Q: What surface does the nanobody cover on this archaeal toxin, a RelE/ParE family member from a type II toxin-antitoxin system?

A: It covers an N-terminal strand and an adjoining helical face rich in aromatic side chains. All structures and outcomes here are computed, with no experimental check.

Q: The target sequence is MIYTLIFRENWDRYFSKMDRMTQERIWKKIMQLKNEGSYRGLRYGVNLCVVEVGQHRICFSVDEKQKTKKIYFIGDHKEYEKWYMSF

The starting nanobody, numbered sequentially along the chain like the target, is QVQLVESGGGLVQAGDSLRLSCAASGRTSNLPLMAWFRQAPGKEREFVAAINWYVPDTYYADSVRGRFTISKDNAKNTVNLRMNSLKSEDTAIYYCAASNRFNDDLIYDEDFYKYWGQGTQVTVSS

How do they meet?

A: In the nanobody's CDR3, N100 and F102 pair backbone to backbone with target F7 and L5, while D104 forms a salt bridge with target K34. In CDR2, Y54 packs against target W11, F15 and W27. In CDR1, P32 rests on target F7 and W27. Mutations are always in the nanobody, and each step is compared with the template, the best design so far.

Q: What does P56V+F102N do?

A: It is predicted to be strongly deleterious, leaving no reliable pose. P56 in CDR2 only grazes target E24, whereas F102 packs on target M31. Replacing that ring with a small polar amide is the likelier cause, though the mutations are not separated.

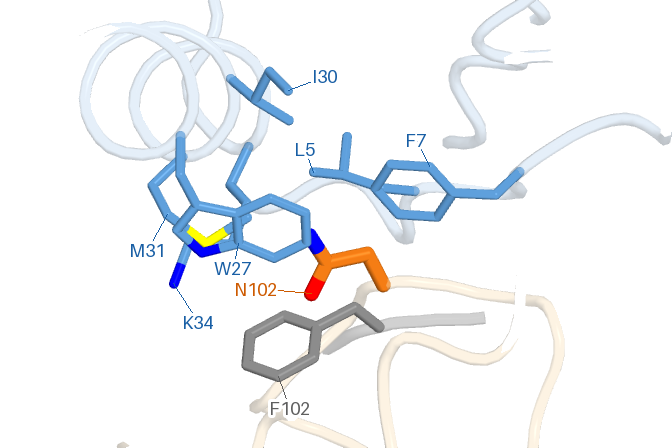
F102N on the template's pose near target L5 and M31, with the old side chain gray, the new one orange and target residues blue. Only one of the repeated predictions is pictured each time, with dashes for its possible hydrogen bonds; the text goes by what most predictions agree on, which may be fewer bonds.

Q: And N30A+V55D?

A: This is a better predicted binder and becomes the template. Position 30 touches the target only lightly either way. D55 keeps valine's packing on target W27 and adds a hydrogen bond, plausibly to the indole NH. That may outweigh losing the contact with target E24 and Y54's hydrogen bond to target D12.

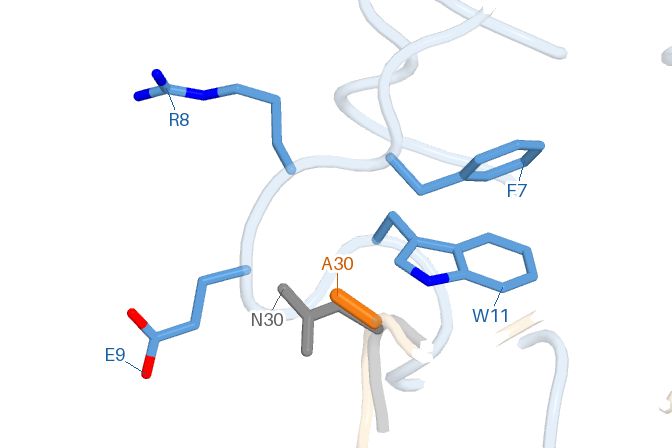
N30A beside target F7, R8, E9 and W11.

Q: How does D55G+F112Y fare?

A: It is a poorer predicted binder. Glycine has no side chain to pack or hydrogen bond with target W27, and in CDR3, Y112 fails to keep phenylalanine's contact with target T4. Either loss could matter.

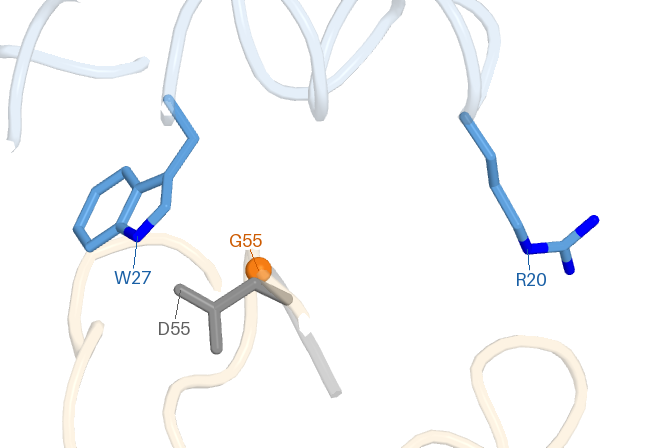
D55G near target R20 and W27.

Q: What about A30N+N52G+W53R?

A: The prediction is strongly deleterious, with no dependable pose. In the template, N52 packs on target W27 and W53's backbone hydrogen bonds to target R20. Asparagine at 30 is tolerated in the starting design, so suspicion falls on CDR2, which loses a packing side chain and gains a positive charge.

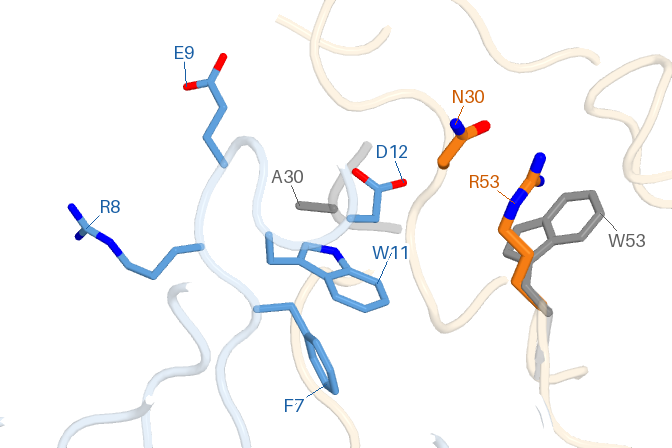
A30N and W53R on the template's pose, with target F7, W11 and D12.

Q: And A30N+W53D+Y54E?

A: This is a much poorer predicted binder that cannot be placed with confidence. Two CDR2 aromatics become acids. Glutamate is probably a poor substitute for the Y54 ring against target W11, F15 and W27, since burying a charge is costly.

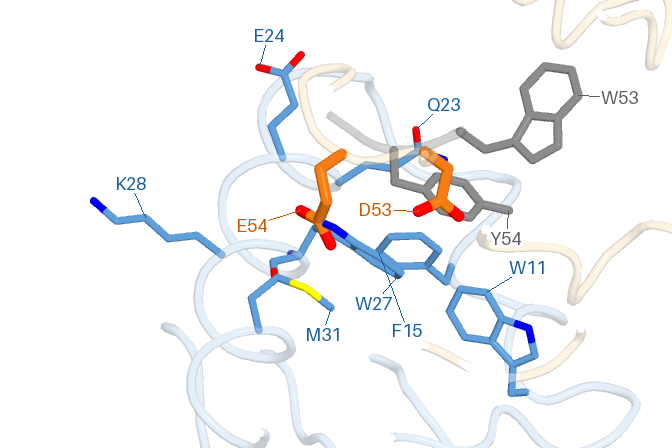
Y54E and W53D on the template's pose near target W11, F15 and W27.

Q: What happens with P32D+Y54V?

A: It is predicted to be strongly deleterious, and no clear pose emerges. Both positions pack on target W27 in the template. Aspartate brings charge to a nonpolar patch, and valine may be too short to span tyrosine's three aromatic partners.

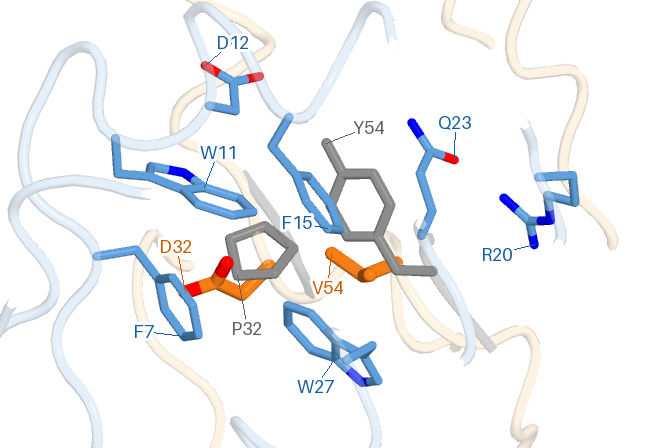
Y54V and P32D on the template's pose near target F7, W11, F15 and W27.

Q: What does R101M+D104E do in CDR3?

A: It gives a better predicted binder and is carried forward. Methionine packs on target T4 and I6 as arginine does, suggesting that the charge is dispensable. The longer E104 keeps the salt bridge to target K34 and also reaches target M1, although N52's packing on target W27 fades.

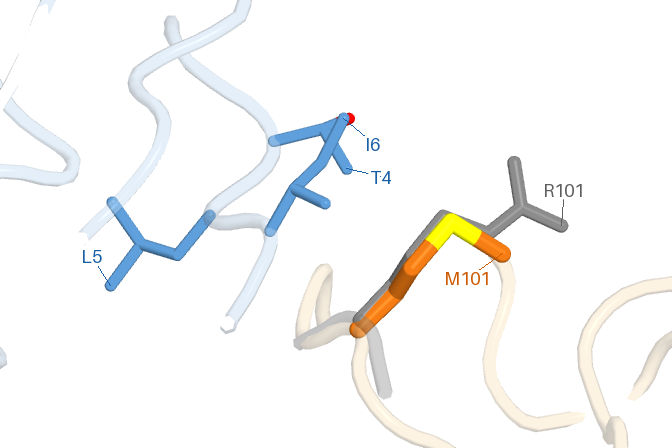
R101M beside target T4, L5 and I6.

Q: And P32A+F102W+N103D+E104D?

A: Together they are predicted to be deleterious. A32 still packs on target F7 and W27, W102 keeps the backbone pairing, D103 still hydrogen bonds to target T4, and D104 retains the salt bridge. Positions 102 and 103 lose target M1, but new contacts appear elsewhere, so the cause is unclear.

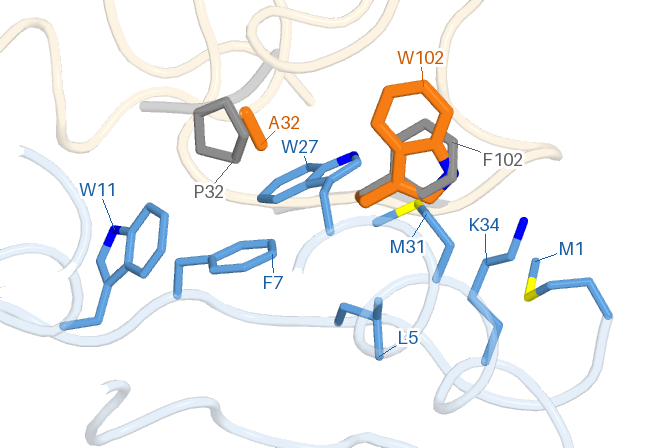
F102W and P32A with target F7, W27, M31 and K34.

Q: How about R27P+D55N?

A: The pair makes a poorer predicted binder. Proline removes CDR1 R27's hydrogen bond to target N10 and salt bridge to target D12, and A30's backbone bonds to target W11 and D12 also go. N55 packs on target W27 without hydrogen bonding. Regained contacts from N52 and Y54 apparently fail to compensate.

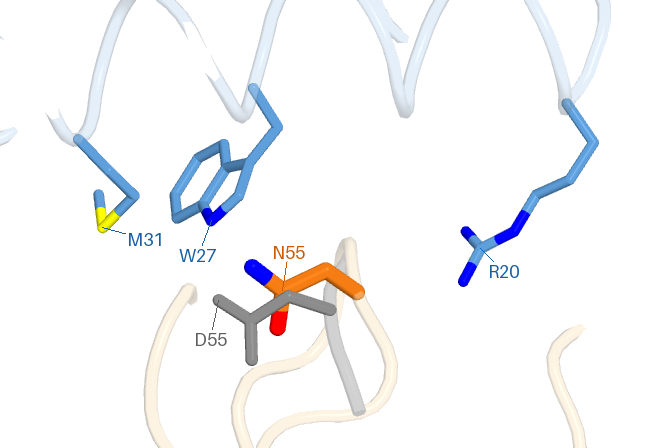
D55N near target R20, W27 and M31.

Q: What comes of R27Y+S29G?

A: It is predicted to be strongly deleterious, with no trustworthy pose. In the template, both CDR1 side chains engage target D12, one by salt bridge and one by hydrogen bond. Removing the charge and the hydroxyl together probably releases this anchor.

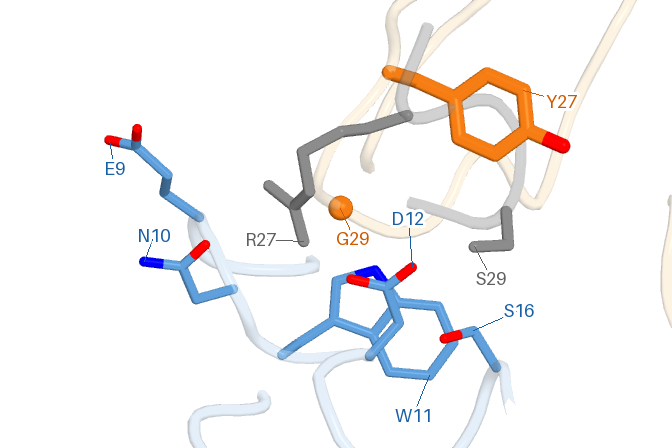
S29G and R27Y on the template's pose near target N10 and D12.

Q: And R27N+S29H+M101E+E104M?

A: This is a far poorer predicted binder, without a settled pose. The salt bridges to target D12 and K34 both lose their charged partners, and an acid replaces the methionine lying against target I6. No single mutation can be blamed.

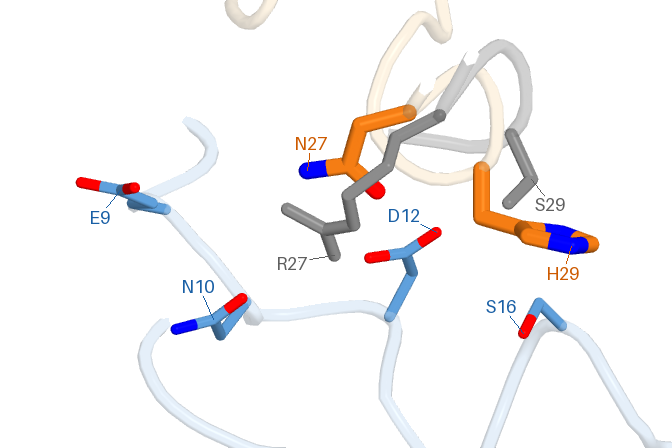
S29H and R27N on the template's pose near target E9, N10 and D12.

Q: What does P32V+N52R+M101A do?

A: It is predicted to be beneficial and becomes the template. V32 preserves nonpolar packing on target F7 and W27, while the small A101 keeps target I6 but loses T4. R52 reaches target M31, which F102 releases, yet puts a positive charge near target K34. These mixed changes do not clearly explain the gain.

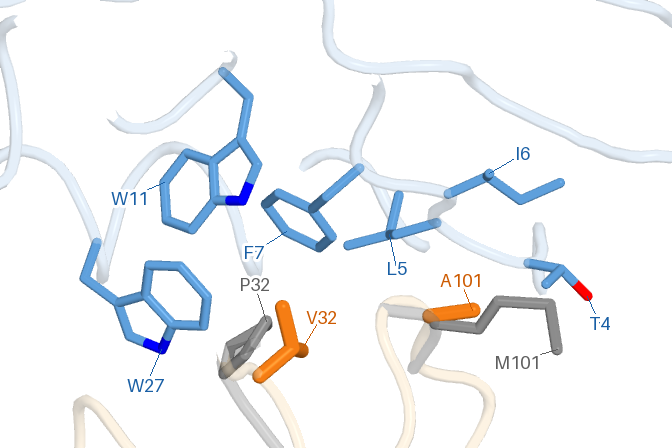
P32V and M101A with target I6, F7 and W27.

Q: How does S29R+F102Y turn out?

A: It is a much poorer predicted binder. Y102 keeps the backbone pairing and packs on target M31 and K34. R29, however, trades serine's hydrogen bond to target D12 for packing on target S16, and A30's backbone loses D12 too. Although R27 gains a salt bridge to target E9, the disturbed CDR1 seems the likelier cause.

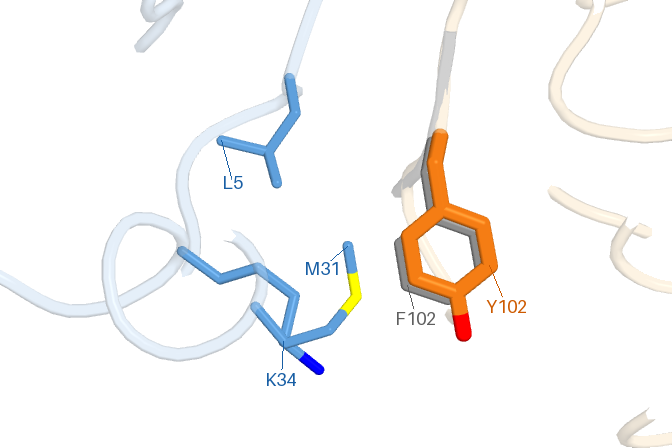
F102Y beside target L5, M31 and K34.

Q: And S99V+I107V?

A: The result is a better predicted binder, so both are kept. Neither CDR3 position makes lasting target contact before or after, and A101's packing on target I6 drops away. An effect on loop shape is possible, but the contacts offer no explanation.

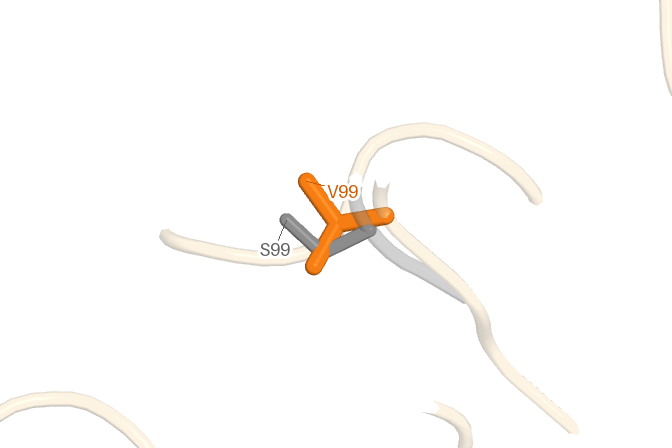
S99V, with no target residue close enough to draw.

Q: What about L31V+D57T?

A: It is predicted to be neutral, and the template stays. L31 in CDR1 only brushes target W11, so shortening it probably costs little. Position 57 in CDR2 has no steady contact with either side chain.

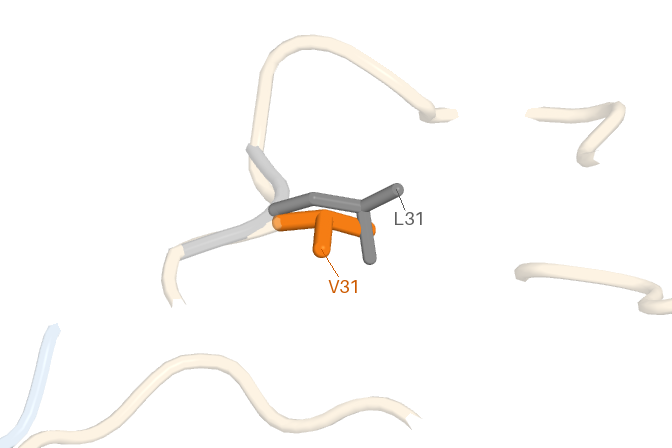
L31V, with no target residue in range.

Q: What does R52D+N100T+F112W do?

A: The combination is predicted to be strongly deleterious. T100 keeps the backbone bond to target F7, and W112 still packs on target T4. D52 leaves target M31 and hydrogen bonds to target W27, while D55 loses its own bond there. The two acids may compete, although the size of the drop is hard to explain.

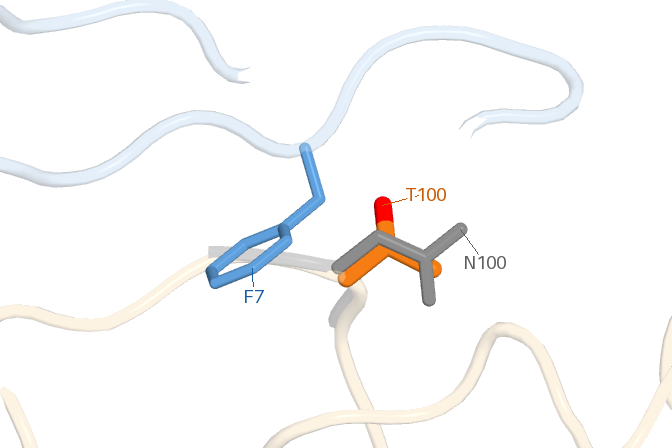
N100T beside target F7.

Q: And D55P+N100S+A101S+N103E?

A: This is predicted to be neutral and is not adopted, though the pose shifts. P55 exchanges a hydrogen bond for broader packing on target F15, Q23, E24 and W27. S100 keeps the backbone pairing, S101 bonds to target L5's backbone, and E103 leaves target T4 for a salt bridge with K34. R27 and S29 move from target D12 to E9 and N10, respectively. Gains and losses seem to balance.

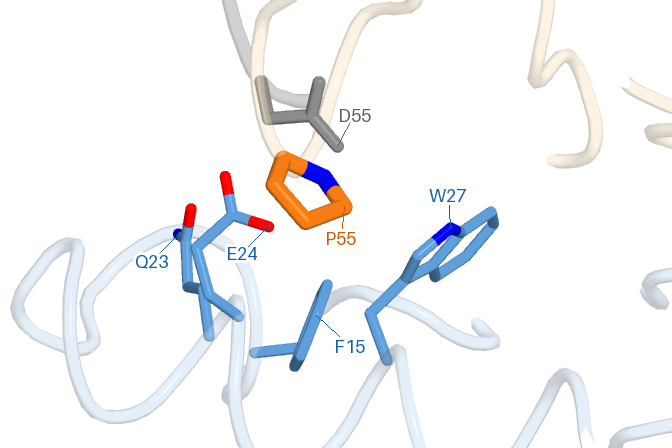
D55P near target F15, Q23, E24 and W27, with the template laid onto the new pose.

Q: How does Y54A+F102W fare?

A: It is a far poorer predicted binder, lacking a credible pose. Alanine removes the ring that packs on target W11, F15 and W27, while tryptophan enlarges the one at target M31. An earlier W102 variant keeps its pose, which points toward Y54A.

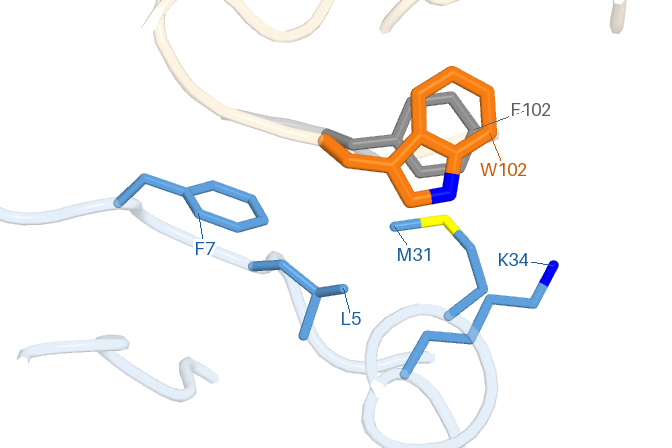
F102W on the template's pose near target L5, M31 and K34.

Q: And W53K+P56G+Y108T+K114A?

A: This is predicted to be beneficial and becomes the template. None of these CDR2 and CDR3 positions holds a steady target contact, before or after. Removing two aromatics and a proline may change how the loops sit, but the contacts cannot account for the improvement.

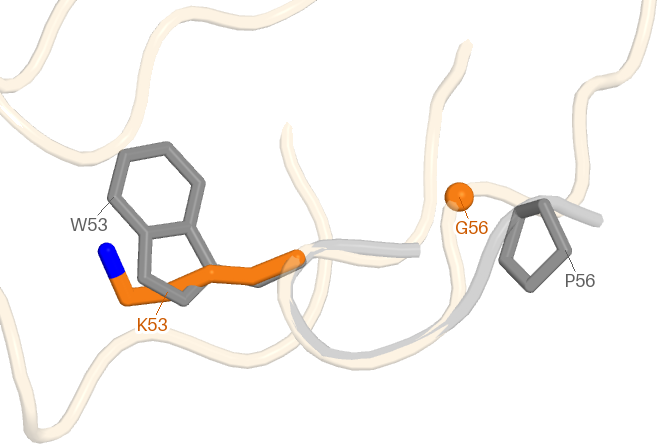
W53K and P56G, with no target residue close enough to show.

Q: Which design is best overall?

A: That last template, a far better predicted binder than the start, with a confidently modelled interface. It carries N30A+P32V+N52R+W53K+V55D+P56G+S99V+R101A+D104E+I107V+Y108T+K114A.

Its sequence is QVQLVESGGGLVQAGDSLRLSCAASGRTSALVLMAWFRQAPGKEREFVAAIRKYDGDTYYADSVRGRFTISKDNAKNTVNLRMNSLKSEDTAIYYCAAVNAFNEDLVTDEDFYAYWGQGTQVTVSS

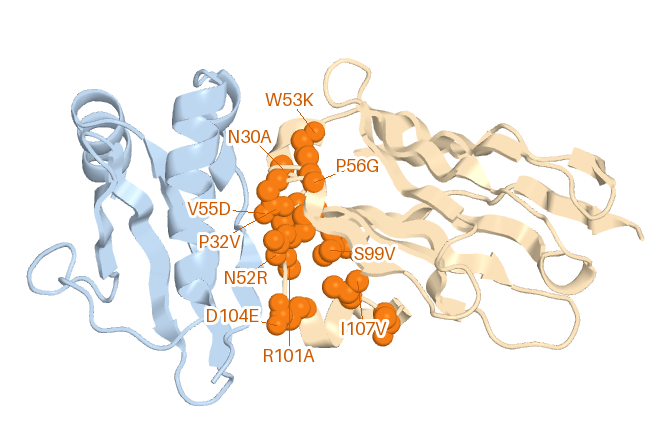
The final complex, with the target pale blue, the nanobody pale orange and side chains differing from the start as orange spheres.

Q: What does this target want from a binder?

A: Every step combines mutations, so individual preferences are inferences. On the helical face, the predictions favor tyrosine at nanobody position 54 against target W11, F15 and W27, and a compact nonpolar residue at 32. Position 55 suits aspartate hydrogen bonding to target W27, though proline's broader packing may also serve. In CDR1, they favor R27, S29 and the A30 backbone gathered around target D12.

Along the target strand, they favor backbone pairing from nanobody positions 100 and 102, with phenylalanine at 102 and an uncharged residue at 101. N103 and F112 cover target T4, and an acid at 104 meets target K34.

They disfavor replacing Y54 with a small or charged residue, putting an acid at 32 or next to D55 at 52, and removing the CDR1 side chains that hold target D12.